# Fitting a minibinder to a HicB-like antitoxin domain

How do you cover a protein surface where oily side chains sit right beside charged ones? Burying the former is favorable, but stripping water from the latter is costly unless they get a polar partner in return. Our target, a HicB-like antitoxin domain-containing protein from Chloroflexota, poses this problem across a mostly helical site rich in leucines and acidic residues.

Target sequence: MDFAKILQSKLEADGSMRHILLYTDEDGAWCASVPSLPGCHSQGATREETLVNIKEAIALYVEALKEDGVPVPDEPEIMVLEQV

The starting design is a 74-residue minibinder that meets the site with two helices.

Starting sequence: SREKQALYTRIRNQIAFQGARDIRNVRQRAERRARAARGGGELEQARSDAERQADQVLEVVRRRVREARRAVLN

The two are predicted to dock like this:
């Protein structure tokens, strides 16, 4: 579908391979967050749905930053997940 | 102030989050219509409607960001 391709291309045009944290919450729902984009998160019933949803969340997060005139944060080359 | 900037940032992120939910709804509706389409005409109508609806969501997000910035930072 052209709409899905448009969102996908826009994410790719923003130059981002983003590190995604995927996890389940207390109720077993899948969650995703983007460490390089504070406050960007999504949920889904499955891991795959959550990945689709987080891609859309990234696109809208970036669009809101562009409307505000704020630079989109760079993605670090290496990211390590640690429990603290 | 740092407090107002932090509040605005949270509101902007909420606006983007709601926009993403709206886009998911547009996509899901378009997928249902495309699956039910009986021919190329109905398939093309489903795609055209989804594009228009997605554009409307983007415009709402842009407007709400501008309004929130003015309300909180001015």
């Amino acid at each position: 579908m052209d709409f899905a391709k448009i969102l996908q291309s826009k994410l790719e045009a923003d130059g981002s391979m983003r590190h995604i944290l995927l996890y389940t919450d207390e109720d077993g729902a899948w969650c995703a967050s983007v460490p390089s984009l504070p406050g960007c998160h999504s949920q889904g019933a499955t891991r795959e749905e959550t990945l689709v949803n987080i891609k859309e969340a990234i696109a809208l997060y970036v669009e809101a930053l562009k409307e505000d005139g704020v630079p989109v944060p760079d993605e670090p080359e290496i990211m390590v997940l640690e429990q603290v | 102030s740092r407090e107002k900037q932090a509040l605005y940032t949270r509101i902007r992120n909420q606006i983007a989050f709601q926009g993403a939910r709206d886009i998911r709804n547009v996509r899901q509706r378009a997928e249902r219509r495309a699956r039910a389409a009986r021919g190329g005409g109905e398939l093309e109508q489903a795609r055209s409607d989804a594009e228009r609806q997605a554009d409307q969501v983007l415009e709402v997000v842009r407007r709400r960001v501008r309004e929130a910035r003015r309300a909180v930072l001015n």

The structures and binding outcomes described here all come from computational prediction, with nothing measured experimentally. Each round makes one or more changes to the incumbent, the best binder so far.

## Round 1: R66K

Arg66, on the binder's second helix, rests against the target's Glu67 and forms a salt bridge with it. Following R66K, predicted binding to the target is reduced, and the starting design stays.

The variant has no reliably placed complex. Lysine keeps the positive charge, so arginine's longer reach or broader hydrogen-bonding head may be what matters.

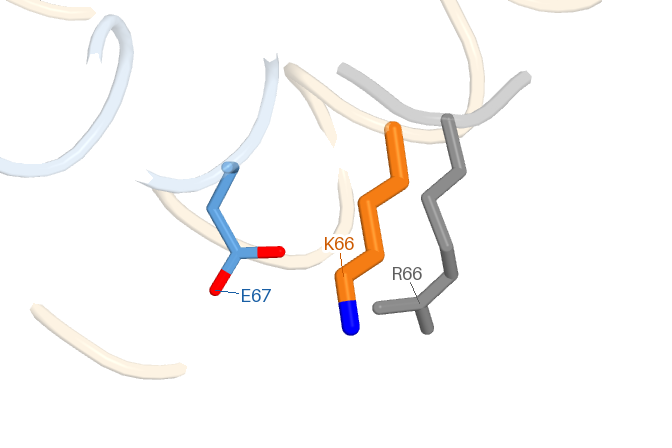
R66K beside target Glu67, with the old side chain in gray, the new one in orange and the target in blue. The close-ups each come from a single predicted structure, whose polar contacts are dashed; only those that persist from model to model count as bonds in the text.

## Round 2: V65H

Next door, binder Val65 nestles against the target's Ala64, Glu67 and Asp68. If the binder is given V65H, it will likely bind the target worse, so valine remains.

No dependable binding arrangement emerges. A polar ring may be a poor substitute for an aliphatic group lying against the target helix.

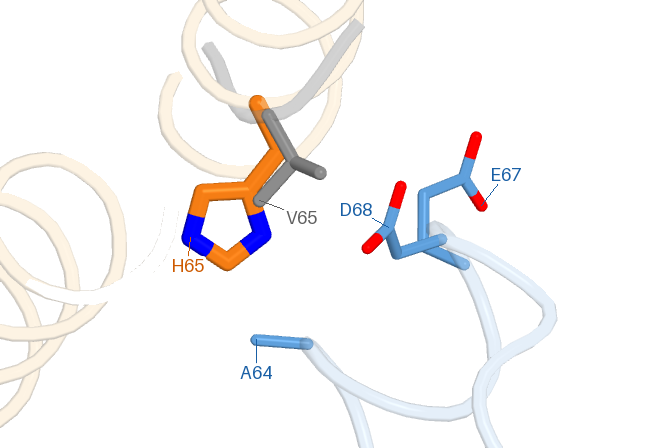
V65H overlaid on the earlier design's pose, near target Ala64, Glu67 and Asp68.

## Round 3: F17Q

Phe17, on the binder's first helix, leans on His41 in a target strand. F17Q versus the incumbent, in predicted binding: a large advantage to the variant, which takes over.

Gln17 still touches His41 and adds hydrogen bonds to the target backbone at Gly39 and His41. Its amide can satisfy backbone groups as a phenyl ring cannot, which probably explains the gain. Nearby, binder Ile23 trades target Leu60 for Leu11, while binder Arg27 shifts its packing from target Glu56 to Ala4 and Leu7.

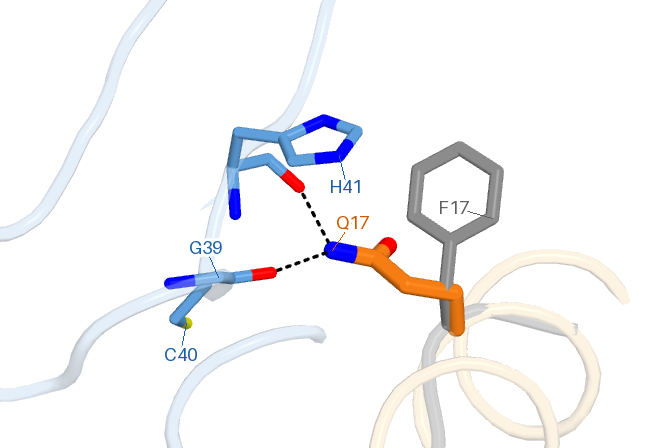
F17Q with target Gly39, Cys40 and His41.

## Round 4: R47E

Arg47, on the binder's second helix, touches Met1 and Ile6 at the target's N-terminal end. The modelled interaction between the target and the R47E variant benefits, and the change is carried forward.

Glu47 lies against target Phe3 and Ile6, while binder Arg62 loses its packing against target Glu63. No new salt bridge accounts for the gain, though a negative charge may be more comfortable near the target's amino terminus and Lys10.

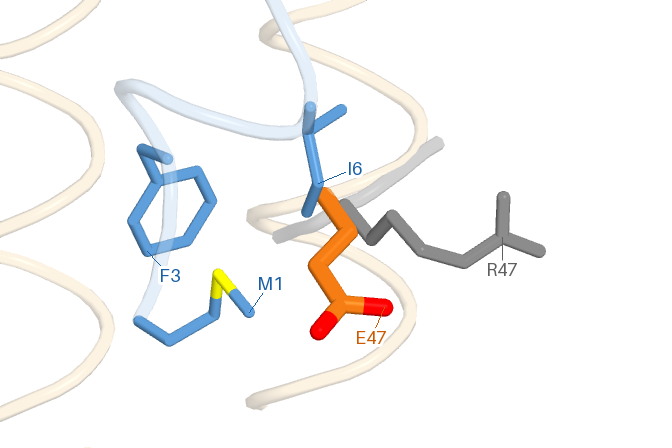
R47E with target Met1, Phe3 and Ile6.

## Round 5: V65I

This change adds one carbon to binder Val65, which still contacts target Ala64, Glu67 and Asp68. Following V65I, predicted binding is sharply reduced, and the incumbent holds.

The binder's position becomes uncertain, leaving no contacts to explain so large an effect. The extra carbon may be awkward for the way this particular design sits.

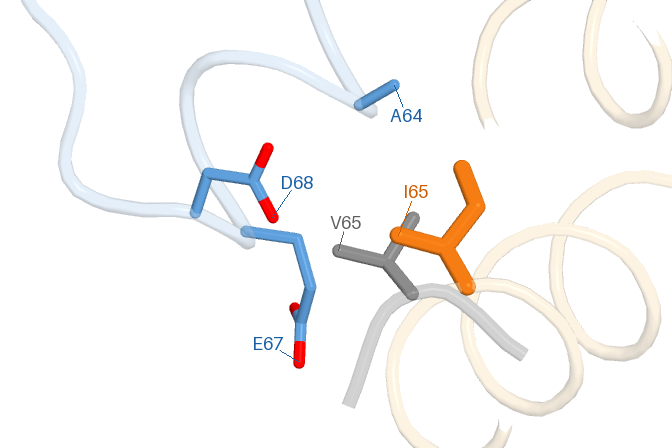
V65I with target Ala64, Glu67 and Asp68.

## Round 6: V65F

Here an aromatic ring replaces the same binder valine beside target Ala64, Glu67 and Asp68. Given V65F, the binder will likely bind the target far worse, so the change is dropped.

The prediction settles on no trustworthy complex. A broad, rigid ring could plausibly hold the helices apart.

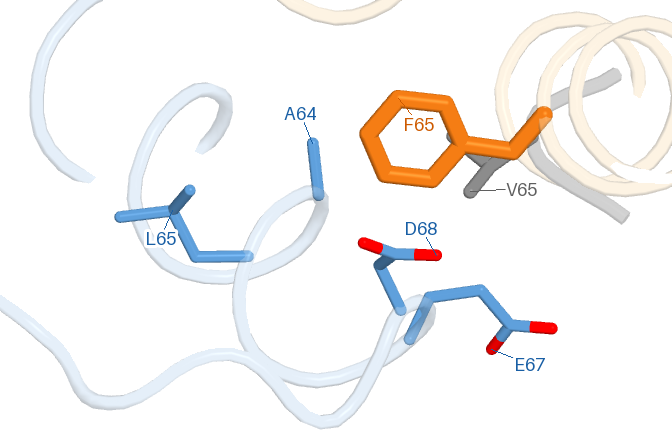
V65F with target Ala64, Leu65, Glu67 and Asp68.

## Round 7: Q17Y

Binder Gln17 hydrogen-bonds to the target backbone at Gly39 and His41 and rests against that histidine. Q17Y versus the incumbent, in computed binding: a large advantage to the incumbent.

Where the variant docks is unclear. Tyrosine and phenylalanine both trail glutamine here, suggesting that a slim, flexible amide suits this backbone better than a ring, even one with a hydroxyl.

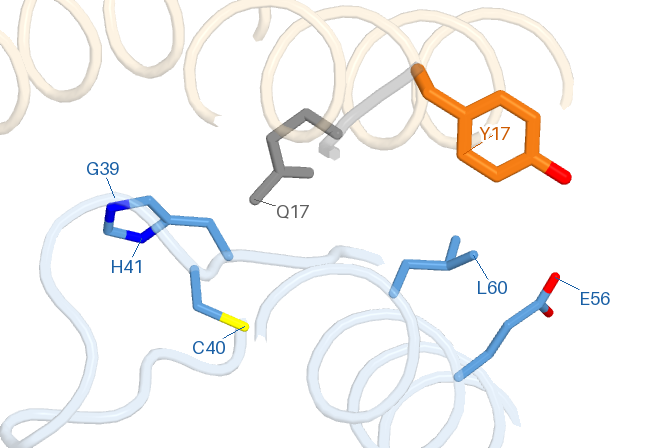
Q17Y with target Gly39, Cys40, His41, Glu56 and Leu60.

## Round 8: Y8K

Tyr8, early in the binder's first helix, lies against target Asp68 and hydrogen-bonds to it. The predicted interaction between the target and the Y8K variant suffers badly, so tyrosine stays.

Although lysine could in principle pair with aspartate, the variant cannot be placed with confidence. Tyrosine's flat surface and firmly positioned hydroxyl may be worth more than a charge on a floppy chain.

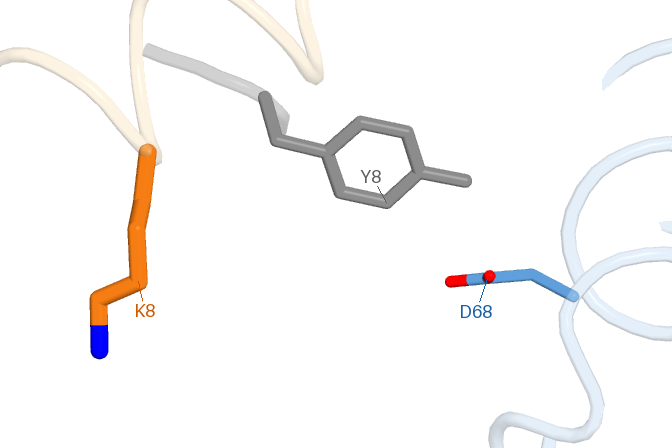
Y8K overlaid on the earlier design's pose, beside target Asp68.

## Round 9: R12Y/A20V/I23M/D55G

On the binder's first helix, Arg12 touches target Ala64 and Leu65 and forms a salt bridge with Asp68. Binder Ala20 meets target Ala57, and binder Ile23 contacts target Leu11, Glu56 and Leu60. On the second helix, Asp55 pairs with target Lys10. Following R12Y/A20V/I23M/D55G, predicted binding is greatly reduced, and none of the changes is kept.

There is no reliable complex to inspect. Losing salt bridges, crowding the alanine contact or loosening a helix with glycine could each contribute, but their effects cannot be separated.

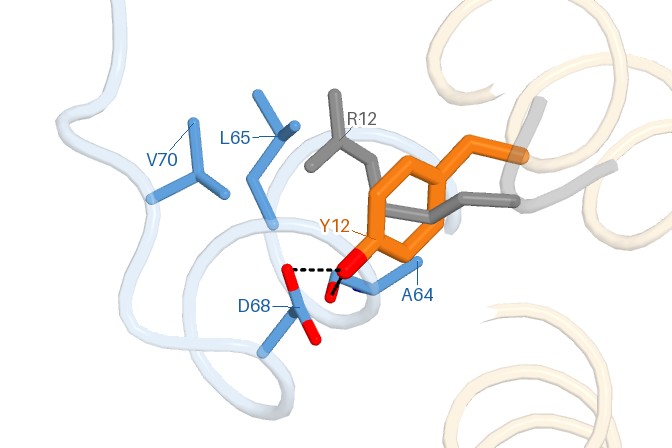
R12Y with target Ala64, Leu65, Asp68 and Val70.

## Round 10: V65L

Leucine lengthens binder Val65 and moves its branch point outward at the contact with target Ala64, Glu67 and Asp68. If the binder is given V65L, it is expected to bind far worse, and the incumbent stands.

The docking is again unresolved. Since leucine is also hydrophobic, shape and fit seem to matter here beyond oiliness alone.

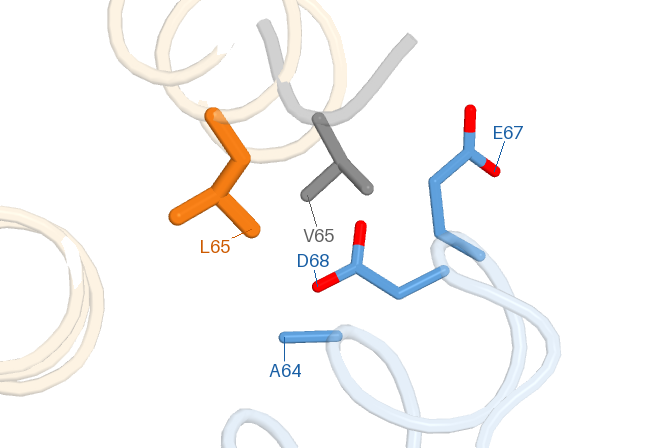
V65L with target Ala64, Glu67 and Asp68.

## Round 11: I23L/R24Q/A54I/V65I

On the binder's first helix, Ile23 touches target Leu11, Glu56 and Leu60, and Arg24 pairs with target Glu49. On the second, Ala54 only grazes target Leu7 and Lys10, while Val65 meets target Ala64, Glu67 and Asp68. I23L/R24Q/A54I/V65I versus the incumbent, in predicted binding: advantage to the variant, and all four changes go forward.

Ile54 now spans target Phe3, Ile6, Leu7 and Lys10. Leu23 contacts target Leu7, Glu56 and Leu60, Gln24 rests on target Asn53, and Ile65 keeps valine's partners. Binder Gln17 loses its bond to target Gly39.

Filling the space at position 54 is an appealing explanation, but no variant isolates it. Notice that V65I fares very poorly alone in round 5, so its effect apparently depends on the rest of the interface.

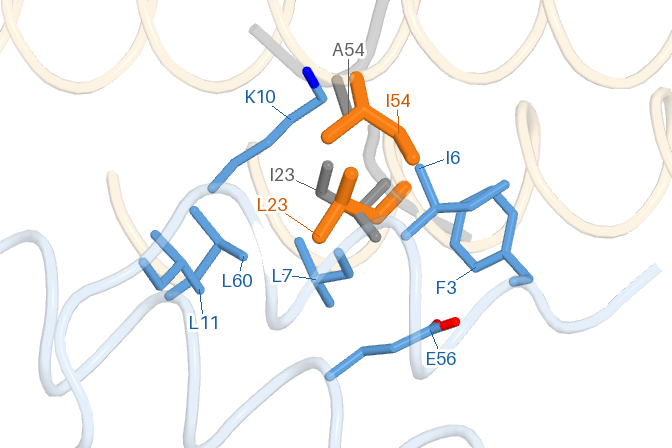
I23L and A54I with target Phe3, Ile6, Leu7, Lys10, Leu11, Glu56 and Leu60.

## Round 12: E51L

Glu51, on the binder's second helix, touches target Ile6 and Lys10, forming a salt bridge with the lysine. The computed interaction between the target and the E51L variant suffers, so glutamate is retained.

Leu51 keeps only the Ile6 contact, and binder Ile54 loses target Leu7. Binder Gln17 regains its bond to target Gly39, but that seems too little to offset the missing charge pair and packing.

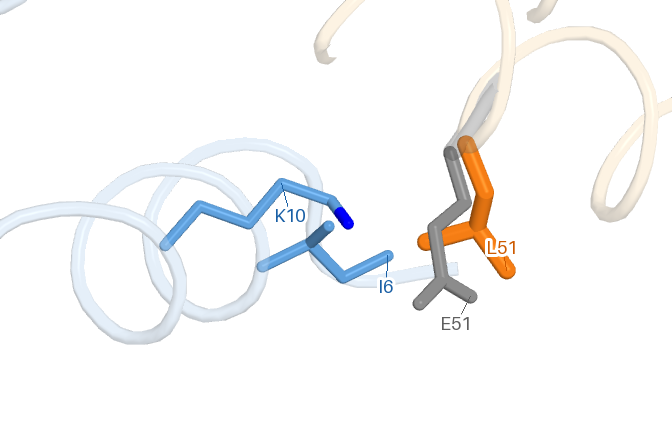
E51L with target Ile6 and Lys10.

## Round 13: R27I

Arg27, on the binder's first helix, lies against target Phe3, Val52 and Glu56, forms salt bridges with Glu49 and Glu56, and hydrogen-bonds to Asn53. Following R27I, predicted binding drops steeply, and the incumbent stays.

The variant finds no convincing placement. A short hydrocarbon presumably cannot replace a side chain that serves both oily and acidic neighbors.

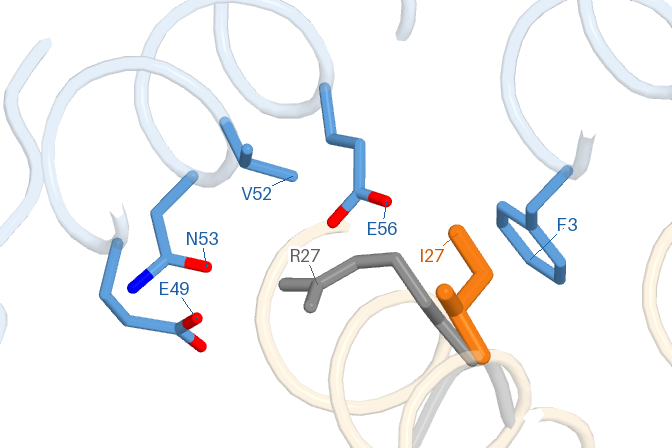
R27I overlaid on the earlier design's pose, with target Phe3, Glu49, Val52, Asn53 and Glu56.

## Round 14: E47A

In the incumbent, binder Glu47 rests against target Met1. With E47A, the binder will likely bind the target worse, so the change is set aside.

Ala47 only brushes Met1. Binder Glu51 also loses its salt bridge to target Lys10, and binder Gln24 its contact with target Asn53, hinting that the shorter side chain lets the interface shift.

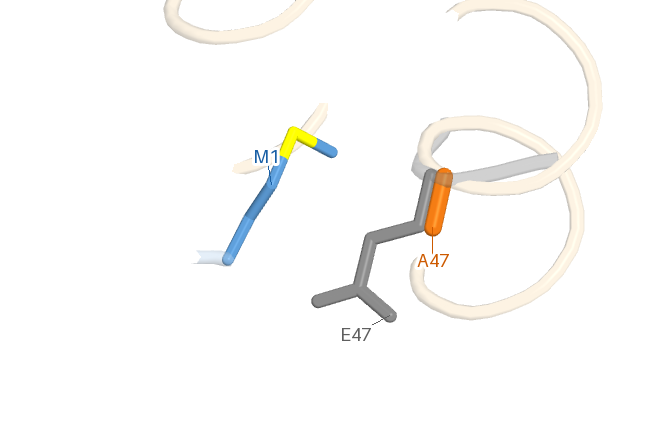
E47A beside target Met1.

## Round 15: N13W

Asn13, on the binder's first helix, hydrogen-bonds to the backbone of Pro38 in a target loop. The interaction between the target and the N13W variant is predicted to suffer, and asparagine remains.

Trp13 reaches target Tyr61 and Leu65 but gives up the hydrogen bond. The added hydrophobic contact apparently does not repay that loss.

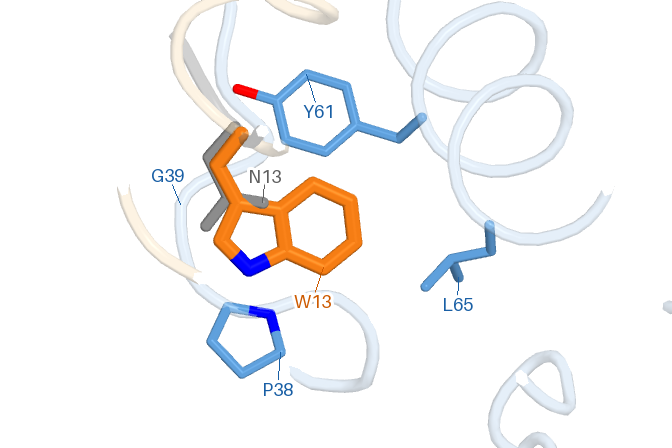
N13W with target Pro38, Gly39, Tyr61 and Leu65.

## Round 16: R12L/R27F/E51Q/I54F

Three of these binder residues make salt bridges: Arg12 to target Asp68, Arg27 to target Glu49 and Glu56, and Glu51 to target Lys10. The fourth, Ile54, sits among target Phe3, Ile6, Leu7 and Lys10. R12L/R27F/E51Q/I54F versus the incumbent, in modelled binding: a large advantage to the incumbent.

No clear binding geometry is found. Removing the charge pairs is a plausible cause, as is crowding by the new rings, though no single change can be blamed.

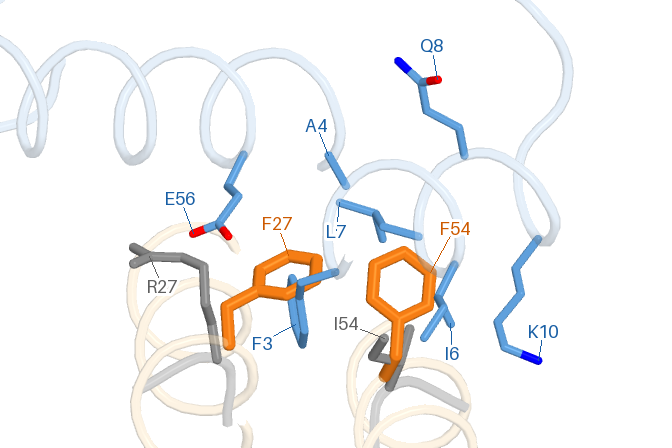
R27F and I54F overlaid on the earlier design's pose, with target residues including Phe3, Ile6, Leu7, Lys10 and Glu56.

## What this target wants

The best design is the one from round 11. It carries F17Q/I23L/R24Q/R47E/A54I/V65I, has a confidently modelled interface and is predicted to bind far better than the start.

Final sequence: SREKQALYTRIRNQIAQQGARDLQNVRQRAERRARAARGGGELEQAESDAERQIDQVLEVVRRRIREARRAVLN

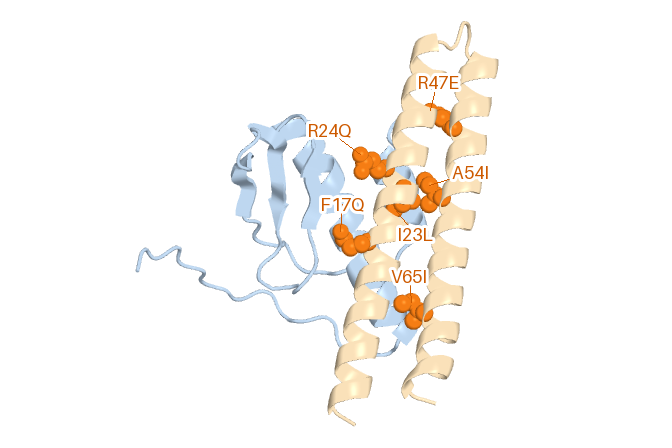
The final complex, with the target in pale blue, the binder in pale orange and side chains that differ from the start as orange spheres.

The predictions favor amides facing the target's backbone: binder Asn13 for target Pro38, and binder Gln17 for target His41. Aromatic rings fare worse at both positions.

They also favor matching charge locally. Binder Arg27 serves target Glu49 and Glu56, while binder Arg12, Arg62, Arg66 and Arg69, helped by Tyr8, cover target Glu63, Glu67 and Asp68. The target's N-terminal region suits acids, with binder Glu51 and Asp55 at Lys10 and binder Glu47 beside Met1. Of these positions, 8, 27, 47, 51 and 66 have support from single changes.

Between the charges, the favored design places aliphatic Leu23, Ile54, Leu58 and Val61 over the target's Phe3, Ile6, Leu7, Leu11 and Leu60. Binder position 65 is sensitive: valine fits, isoleucine is accepted only alongside other changes, and histidine, leucine and phenylalanine all lose ground. Above all, the predictions favor keeping well-placed hydrogen bonds and salt bridges over trading them for hydrophobic bulk.